# Fitting an antibody to a charged, helical site on a TonB domain

How can an antibody hold a helical surface where arginines, lysines and glutamates lie among glycine, alanine and leucine? Charged groups need partners when they leave water, while nonpolar patches need a close fit. The target posing this problem is a TonB C-terminal domain-containing protein from Sphaerotilaceae.

Target: MFERNKGAIYALYNRALREDPSLQGKVVLELKIAPAGDVVGVRIVSSELHASELEGKLLARVRQFDFGAKDVEQMVVSWPVDFLPS

Starting antibody Fv: VH: EVQLLESGGGVVQPGGSLRLSCAASGFTFSSYEMNWVRQAPGRGLEWVSAISSDGRFTYYADSVKGRFTISRDNSKNTLYLQMNSLRAEDTAVYYCAKDSFSDDDTSTVYGLDYWGQGTLVTVSS VL: DIVMTQSPLSLPVTPGEPASISCRSSQSDVHKYGVKFVDWYLQKPGQSPQLLIYLGSNRYSGVPDRFSGSGSGTDFTLKISRVEAEDVGVYYCMQTLQLPLTFGQGTRLEIK

The predicted pose of the binder on its target:
Amino acid sequence: MFERNKGAIYALYNRALREDPSLQGKVVLELKIAPAGDVVGVRIVSSELHASELEGKLLARVRQFDFGAKDVEQMVVSWPVDFLPS
Amino acid sequence: EVQLLESGGGVVQPGGSLRLSCAASGFTFSSYEMNWVRQAPGRGLEWVSAISSDGRFTYYADSVKGRFTISRDNSKNTLYLQMNSLRAEDTAVYYCAKDSFSDDDTSTVYGLDYWGQGTLVTVSS
Amino acid sequence: DIVMTQSPLSLPVTPGEPASISCRSSQSDVHKYGVKFVDWYLQKPGQSPQLLIYLGSNRYSGVPDRFSGSGSGTDFTLKISRVEAEDVGVYYCMQTLQLPLTFGQGTRLEIK
């Protein structure tokens, strides 16, 4: 489910590292996913980044994800993401 | 339609200077990082320099640091490369390349997705 | 700097046959977070380079599905399942993990 979309998240983080190499930490996202697979809500549950600009970009990027149609009602899922220096 | 058009190449003596320009159209220029990539005759590709979308961050290959300066004018949709203290090994076709990654979060692609046609710089005595 | 090493450097192929191009990075962190920070580019004769594959395996818009990218560790591969005459040119891998961006030496694909 998340494997195809994590490239975009880590590409965004990798770009942010060019400007601020100290960025690191765990972020927990909560997604609301419609039956059609589009994201209808996203929020940060917790973040160790202390970087509001990157956090805003993460939310905006995840809001654009499409997980494909599901044979289920709206889903609420938790997505822990680790941004590690190596 | 995305278009990148380089200009300003030519023949120059060692130690001389040239300024390359890249005119951009068909996309929101101010939203994307831009790159210069060069190719010596008969050789492979070499990344030269990059600049952030707002121009605040610039990056250079070690081979050109201190001699080349990348800049951009977002009001004119133009990327520049000022090349000083030119050497024979700087002889190459210079390409302007758009990064597909967007600060406005509309891009789902990562890579150098559009390239200009290139402009030839020849450094010879 | 991360060095990207391509093989073969010359690849003659009969039309309709598969082709495979290898790219090896000098540092394992090019494959990081489960993400492959490698692009593939094609430079056709007389043309500027064009993006084929980004982040190791994603086809750029308009690239035929006969092109595929894969990799693990330090090893990355571009495959063409069935070579066509329009595929002639020089293929470059490029690592995108860190600056300076670095290309492989190129692989010249020719129809024999």
């Amino acid at each position: 489910m998340f494997e195809r979309n994590k490239g975009a998240i880590y590409a965004l983080y990798n770009r942010a590292l060019r400007e601020d190499p100290s960025l690191q930490g765990k972020v927990v996202l909560e997604l609301k996913i419609a039956p059609a697979g589009d994201v209808v809500g996203v929020r940060i549950v917790s973040s160790e980044l202390h970087a509001s600009e990157l956090e805003g970009k993460l939310l905006a990027r995840v809001r654009q994800f499409d997980f494909g149609a599901k044979d289920v009602e709206q889903m609420v899922v938790s997505w822990p993401v680790d941004f590690l220096p190596s | 339609e995305v278009q990148l058009l380089e200009s300003g190449g030519g023949v120059v003596q060692p130690g001389g200077s040239l300024r390359l320009s890249c005119a951009a159209s068909g996309f929101t220029f101010s939203s994307y990082e831009m790159n210069w990539v060069r190719q010596a005759p008969g050789r492979g590709l070499e990344w030269v320099s990059a600049i952030s979308s707002d121009g605040r961050f610039t990056y250079y290959a070690d081979s050109v640091k201190g001699r080349f300066t990348i800049s951009r004018d977002n009001s004119k949709n133009t990327l520049y490369l000022q090349m000083n203290s030119l050497r024979a090994e700087d002889t190459a076709v210079y390409y302007c390349a758009k990064d597909s990654f967007s600060d406005d979060d509309t891009s789902t692609v990562y890579g150098l997705d559009y390239w200009g046609q290139g402009t030839l710089v020849t450094v010879s005595s | 700097d991360i060095v990207m090493t391509q093989s073969p450097l010359s690849l003659p192929v009969t039309p309709g046959e598969p082709a495979s191009i290898s790219c090896r990075s000098s540092q394992s962190d090019v494959h990081k977070y489960g993400v492959k920070f490698v692009d593939w580019y094609l430079q056709k004769p007389g043309q500027s380079p064009q993006l084929l594959i980004y982040l190791g395996s994603n086809r750029y818009s308009g690239v035929p599905d006969r092109f595929s990218g894969s990799g693990s560790g330090t090893d990355f591969t571009l495959k063409i399942s069935r070579v066509e005459a329009e595929d002639v040119g020089v293929y470059y891998c490029m690592q995108t993990l860190q600056l300076p961006l670095t290309f492989g030496q190129g692989t010249r694909l020719e129809i024999k």

All structures and mutation effects here come from computation, not from experiment. Numbering is sequential along each chain, not by an antibody scheme, and residues labelled heavy or light are the antibody's. Each variant is built on and compared with the running best, initially the starting design, and its mutations carry forward only where stated.

## Heavy F101D and light K32N/V35H

What happens when two hydrophobic contact residues turn polar?

Prediction: The variant is severely damaging and has no reliable bound model. Originally, heavy Phe101 lies against target Leu12 and Arg15, light Val35 covers target Gly7 and Tyr10, and light Lys32 hydrogen-bonds to the target backbone. Lost hydrophobic packing is a plausible cause.

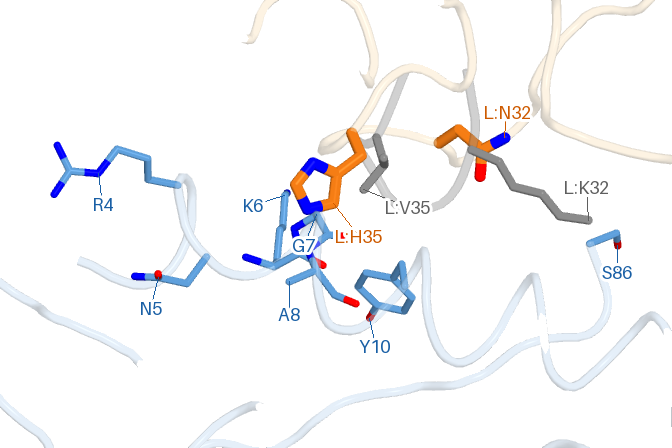
Light V35H/K32N is overlaid on the earlier pose near target Gly7 and Tyr10, with old side chains gray, new ones orange and target residues blue. The close-ups each come from a single predicted structure, whose polar contacts are dashed; the text counts only contacts that most of the models share.

## Heavy Y110L and light D29E/K36N

How does leucine compare with tyrosine in CDR-H3?

Prediction: The set is tolerated, with no clear change, and is not kept. Heavy Leu110 only grazes target Ala11, which the tyrosine covered, but light Leu55 now reaches it, perhaps compensating. Neither mutated light position makes a lasting contact.

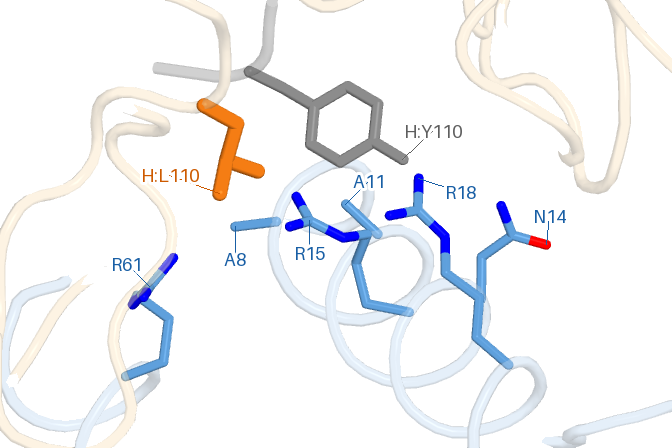
Heavy Y110L is shown with target Ala8, Ala11 and Arg61.

## Heavy E33R/F101G/Y110F

What follows from reversing a charge and removing a ring?

Prediction: These mutations are highly damaging, leaving the binding geometry uncertain. Heavy Glu33 starts with salt bridges to target Arg15 and Arg18, which an arginine would probably repel. Heavy Gly101 also has no side chain to offer target Leu12.

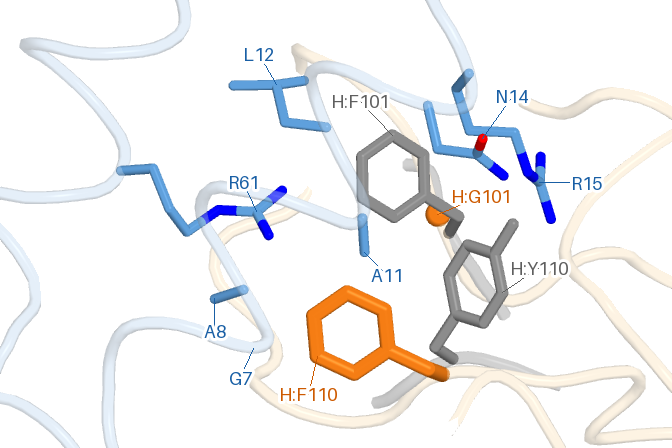
Heavy Y110F/F101G is overlaid on the earlier pose near target Ala11, Leu12 and Arg15.

## Heavy F57L/S102D/Y110F and light L55G

How do changes across three loops add up?

Prediction: The result is strongly damaging. Heavy Leu57 still meets target Glu19, heavy Phe110 adds target Gly7, and the heavy Asp102 backbone bonds to target Arg61. Light Gly55 loses the leucine's contact with target Gly7, but the contacts do not readily explain so large a setback.

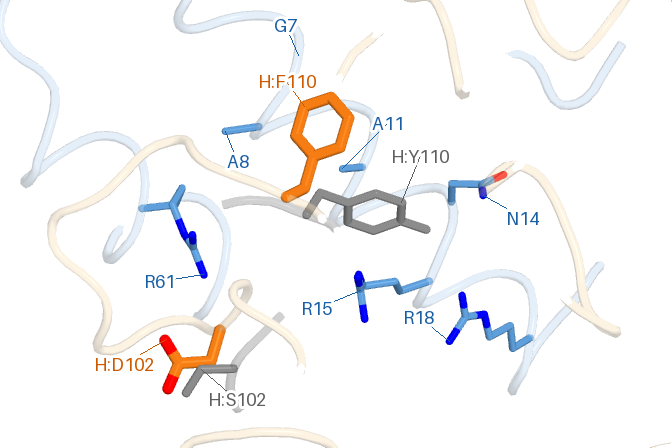
Heavy Y110F/S102D appears with target Gly7, Ala11 and Arg61.

## Heavy F57H/Y110L and light D29E/H31D

How does heavy Leu110 fare in different company?

Prediction: This combination is damaging. Packing on target Ala11 thins, this time without help from light Leu55. Heavy His57 stays against target Glu19, while light Asp31 merely brushes the target. No single mutation can be blamed.

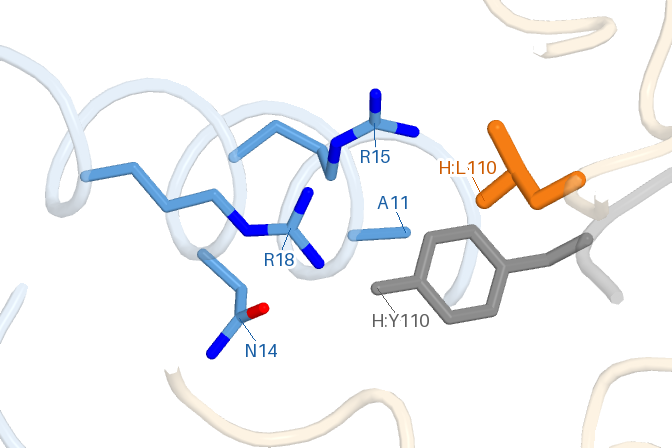
Heavy Y110L is drawn beside target Ala11 and Asn14.

## Heavy E33Y/S107G and light H31D

What does tyrosine do in place of an acid in CDR-H1?

Prediction: The variant is damaging. Heavy Tyr33 trades salt bridges with target Arg15 and Arg18 for a hydrogen bond to target Glu19, and heavy Gly107 loses a backbone bond to target Arg61. New hydrogen bonds elsewhere apparently cannot make up the difference.

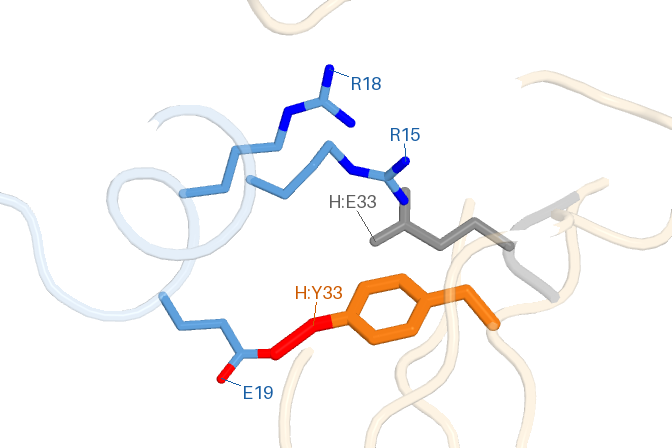
Heavy E33Y is shown with target Arg15, Arg18 and Glu19.

## Heavy D99G/F101S and light L97V

What comes of shrinking three interface side chains?

Prediction: The effect is severely damaging, and no dependable complex emerges. Heavy Asp99 pairs with the charge of target Arg15 while heavy Phe101 packs against it, so replacing both probably leaves that arginine poorly accommodated.

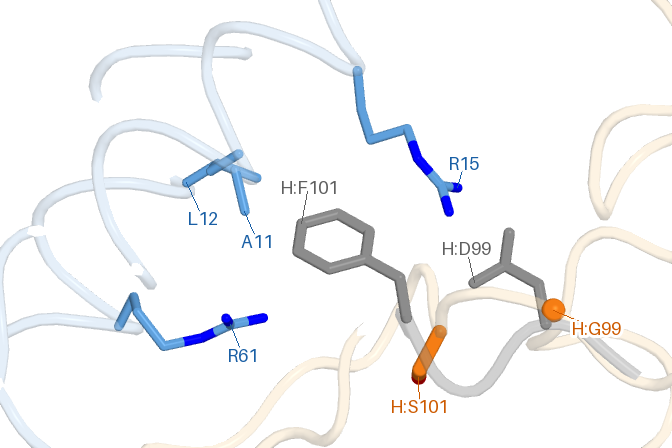
Heavy F101S/D99G is superimposed on the earlier pose beside target Leu12 and Arg15.

## Heavy F101L/D105S/Y110T and light Y33H

What if three aromatics and an aspartate give way to smaller residues?

Prediction: The variant is advantageous and becomes the running best. Heavy Leu101 keeps target Leu12 and Arg15 and adds Ala11, which heavy Thr110 hardly reaches. Heavy Ser105 settles against target Ala60 and Arg61. Light His33 gives up target Tyr13 and Leu84 but hydrogen-bonds to Lys6 and Tyr10. A closer fit to the helices may explain the shared gain.

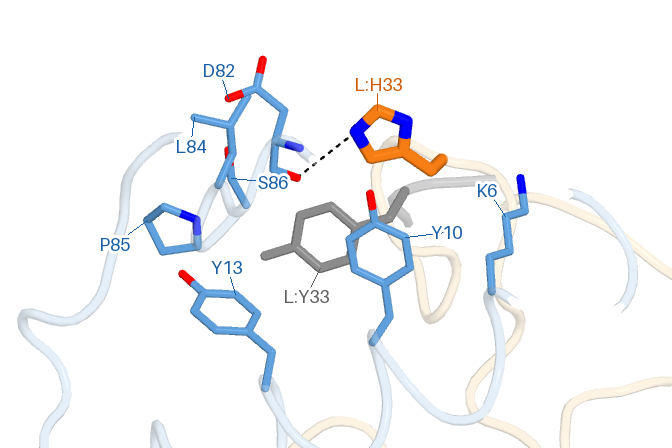
Light Y33H appears with target Lys6, Tyr10, Tyr13 and Leu84.

## Heavy F57I/L101G/D103H and light F37L

How does the interface respond to less bulk and one less acid?

Prediction: The changes are highly damaging, with no trustworthy placement. In the running best, heavy Asp103 pairs with target Lys57, and heavy Leu101 and light Phe37 both contact target Ala11. Removing that charge and trimming the packing could each contribute.

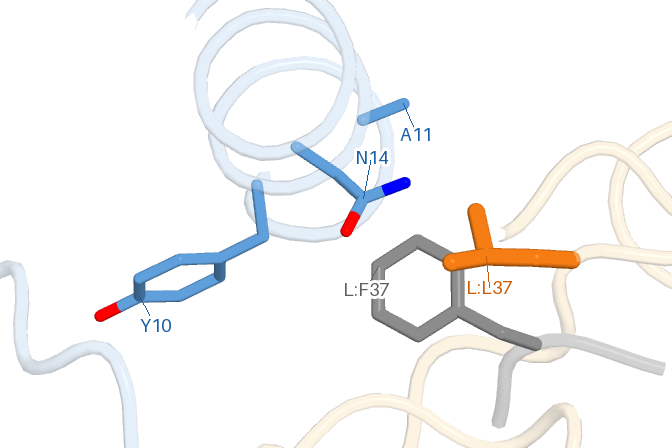
Light F37L is drawn with target Tyr10, Ala11 and Asn14.

## Heavy E33M/S105T/T108I

What does a more hydrophobic heavy chain bring?

Prediction: This set is strongly damaging. Heavy Ile108 gains packing on target Ala8, Leu12 and Arg61, but heavy Met33 cannot form the glutamate's salt bridges. The antibody shifts, also losing bridges to target Glu53 and Lys57, which together probably outweigh the added packing.

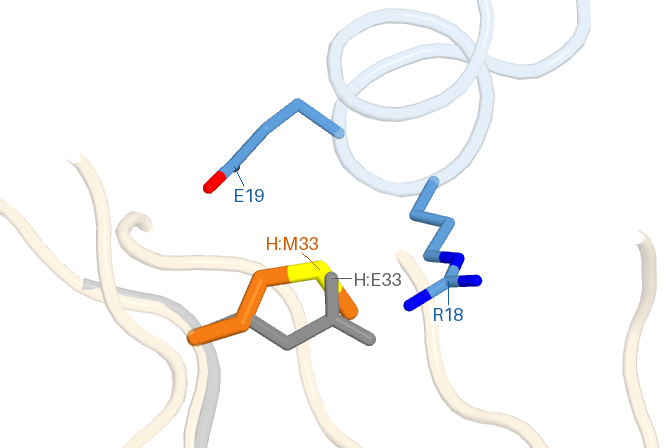
Heavy E33M is shown near target Arg18 and Glu19, with the old antibody laid onto the new pose.

## Heavy E33D/R56Y/D103G and light G34L

What happens when one acid is shortened and two charges are removed?

Prediction: The variant is severely damaging and cannot be placed reliably. Heavy Arg56 and Asp103 supply the salt bridges to target Glu53 and Lys57, which neutral replacements cannot make. Heavy Asp33 may also fall short of the target arginines.

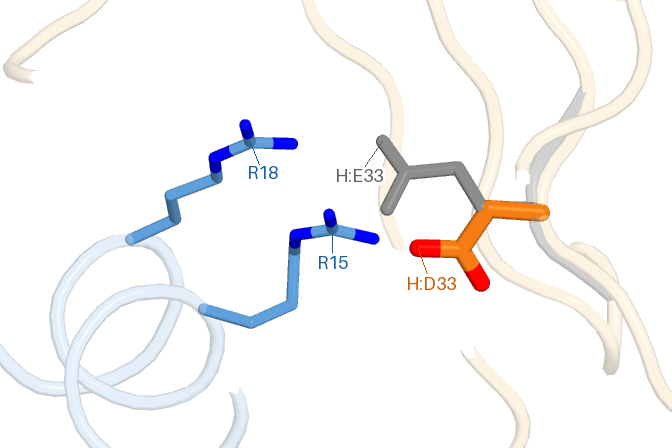
Heavy E33D is overlaid on the earlier pose beside target Arg15 and Arg18.

## Heavy E33F/L101G/D103Y and light L99F

How do three new aromatics and a glycine perform?

Prediction: They are highly damaging, and the bound arrangement is unresolved. Two salt-bridging acids disappear along with the heavy Leu101 side chain, and rings elsewhere presumably replace neither function.

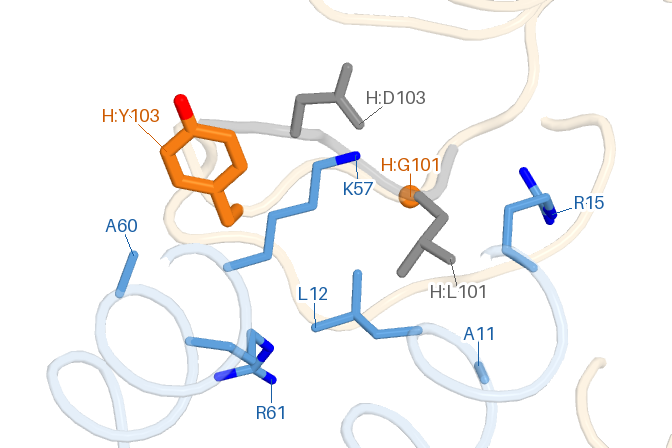
Heavy D103Y/L101G is superimposed on the earlier pose near target Leu12, Arg15 and Lys57.

## Heavy F57M/S102M and light V35N/F37Y

What is the effect of two methionines and a more polar CDR-L1?

Prediction: On balance it is damaging. Heavy Met102 gains contact with target Leu12, and light Asn35 bonds to the target Gly7 backbone. However, light positions 35 and 37 both stop packing against target Tyr10, suggesting that this ring prefers nonpolar partners there.

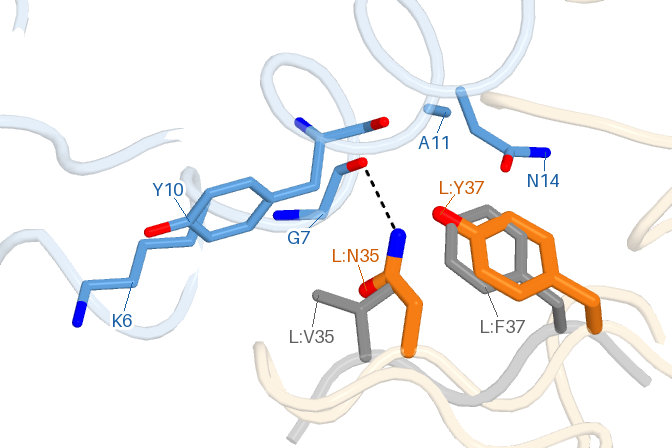
Light V35N/F37Y appears with target Gly7, Tyr10 and Asn14.

## Heavy S52N/Y59D/D99W and light L101N

What if an aromatic becomes an acid, and an acid an aromatic?

Prediction: The variant is strongly damaging. Heavy Trp99 touches target Arg15 without pairing its charge, and heavy Asp59 loses the tyrosine's contact with target Arg18. The new asparagines hydrogen-bond to target Glu19 and Arg15, apparently too little in return.

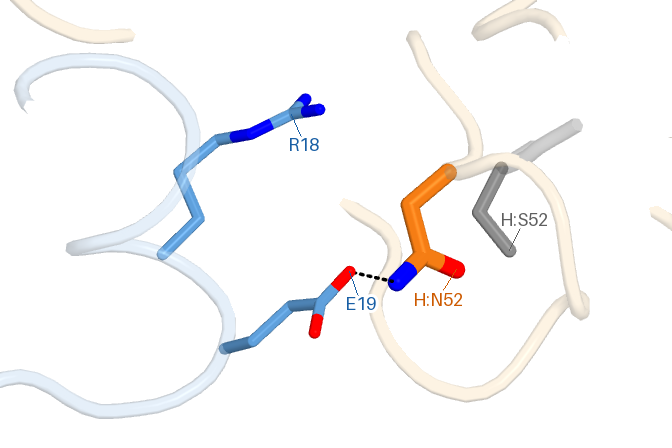
Heavy S52N is drawn beside target Arg18 and Glu19.

## Heavy S102E and light K32E/L97M

How do extra acids fare against this largely basic site?

Prediction: The set is damaging. Neither glutamate finds a salt bridge: heavy Glu102 has no stable partner, and light Glu32 rests on target Leu84 as the lysine did. Light Met97 adds contact with target Ser86, so the contacts give no clear cause.

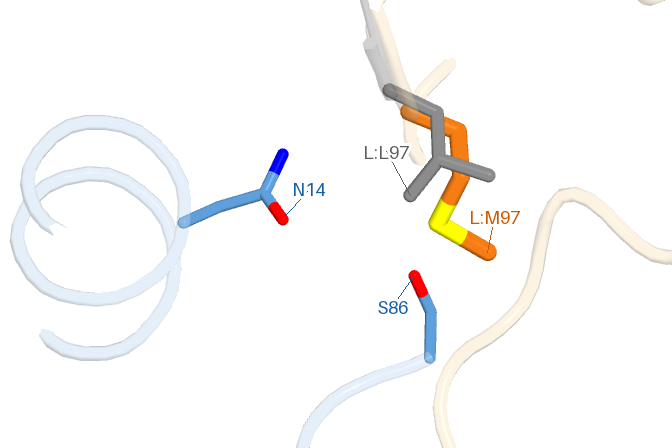
Light L97M is shown with target Asn14 and Ser86.

## Heavy F57Y/D103V/T108N and light L99V

What follows when CDR-H3 exchanges an acid for valine and gains an amide?

Prediction: The combination is advantageous, and all four mutations join the running best. Heavy Val103 loses the salt bridge but nestles among target Leu12, Lys57 and Ala60, whose hydrocarbon surfaces plausibly suit it. Heavy Asn108 hydrogen-bonds to target Asn5, Arg61 and the Arg4 backbone, where threonine made little contact. Heavy Tyr57 and light Val99 retain their predecessors' packing.

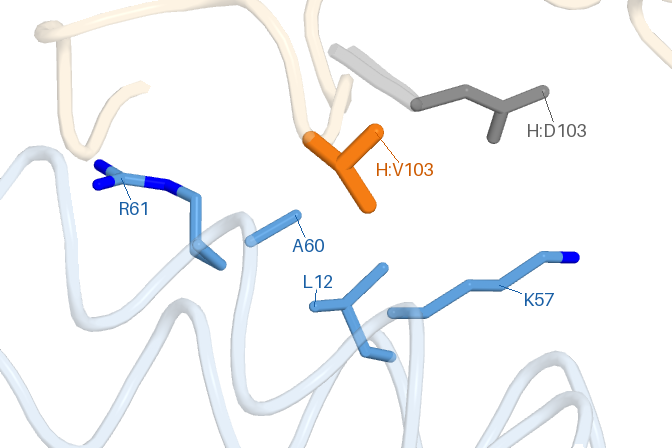
Heavy D103V appears among target Leu12, Lys57 and Ala60, with the old antibody laid onto the new pose.

## Heavy S53D/T106S/T110L

What does heavy Leu110 do in the remodelled loop?

Prediction: This variant is advantageous and takes over as the running best. Heavy Leu110 covers target Gly7 and Ala11, small residues that allow a close approach, and heavy Ser106 meets target Gln64. Heavy Asp53 has no steady partner, though heavy Tyr57 gains a hydrogen bond to target Glu53. Leucine made only glancing contact earlier, so its fit seems to depend on context.

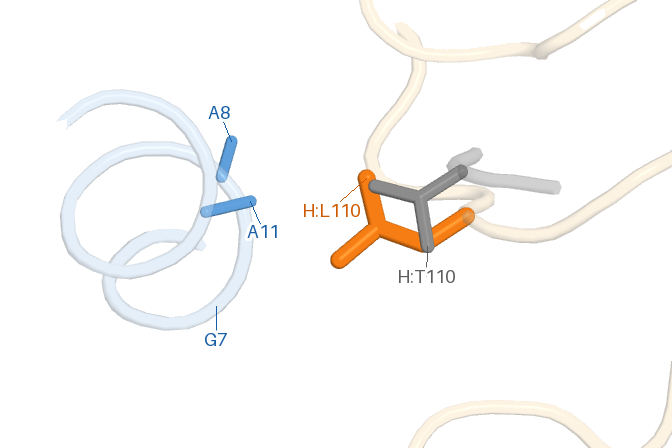
Heavy T110L is drawn with target Gly7, Ala8 and Ala11.

## Heavy L101I/S102L and light F37T

What happens when beta-branched residues take two packing positions?

Prediction: The result is severely damaging, with no convincing bound model. Heavy Leu101 fits among target Ala8, Ala11, Leu12 and Arg15, where isoleucine's shape may not. Losing the light Phe37 ring or enlarging heavy Ser102 could equally be responsible.

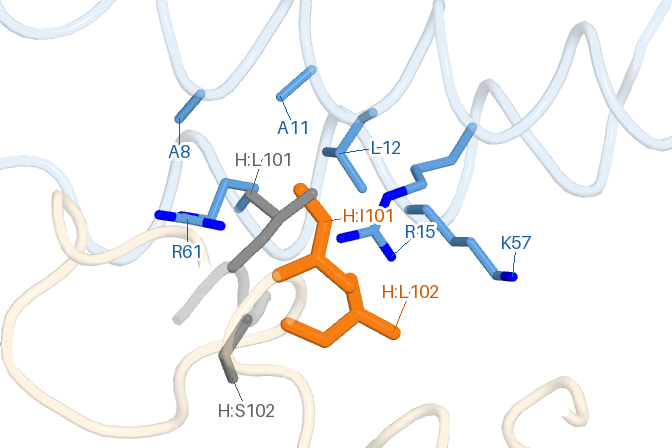
Heavy L101I/S102L is shown near target Ala11, Leu12, Arg15 and Arg61.

## What this target wants from a binder

The overall best carries heavy S53D/F57Y/F101L/D103V/D105S/T106S/T108N/Y110L and light Y33H/L99V. It is predicted to be far better than the start, with a confidently modelled interface.

Final design: VH: EVQLLESGGGVVQPGGSLRLSCAASGFTFSSYEMNWVRQAPGRGLEWVSAISDDGRYTYYADSVKGRFTISRDNSKNTLYLQMNSLRAEDTAVYYCAKDSLSVDSSSNVLGLDYWGQGTLVTVSS VL: DIVMTQSPLSLPVTPGEPASISCRSSQSDVHKHGVKFVDWYLQKPGQSPQLLIYLGSNRYSGVPDRFSGSGSGTDFTLKISRVEAEDVGVYYCMQTLQVPLTFGQGTRLEIK

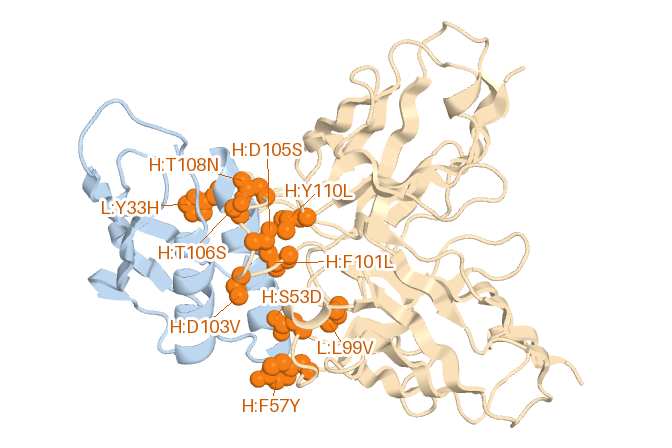
The whole final complex shows the target in pale blue, the antibody in pale orange and side chains that differ from the start as orange spheres.

The predictions favor precisely placed charges: heavy Glu33 and Asp99 at the target Arg15/Arg18 pair, and heavy Arg56 at target Glu53. They also favor aliphatic packing, with heavy Leu101, Val103 and Leu110 covering the target patch around Ala11, Leu12 and Ala60.

Around that core, light His33, Val35 and Phe37 enclose target Tyr10, heavy Tyr57 and Tyr59 meet target Glu19, and light Val99 rests on target Arg18. Small polar residues suit target Arg61, which hydrogen-bonds to heavy Asn108 and the backbones of heavy Ser102, Ser105 and Ser107.

The predictions disfavor replacing heavy Glu33, heavy Asp99 or light Phe37, putting tiny or polar residues at heavy position 101, making light position 35 polar, and relying on extra negative charge alone. Because every variant combines mutations, these preferences are inferences from the overall pattern.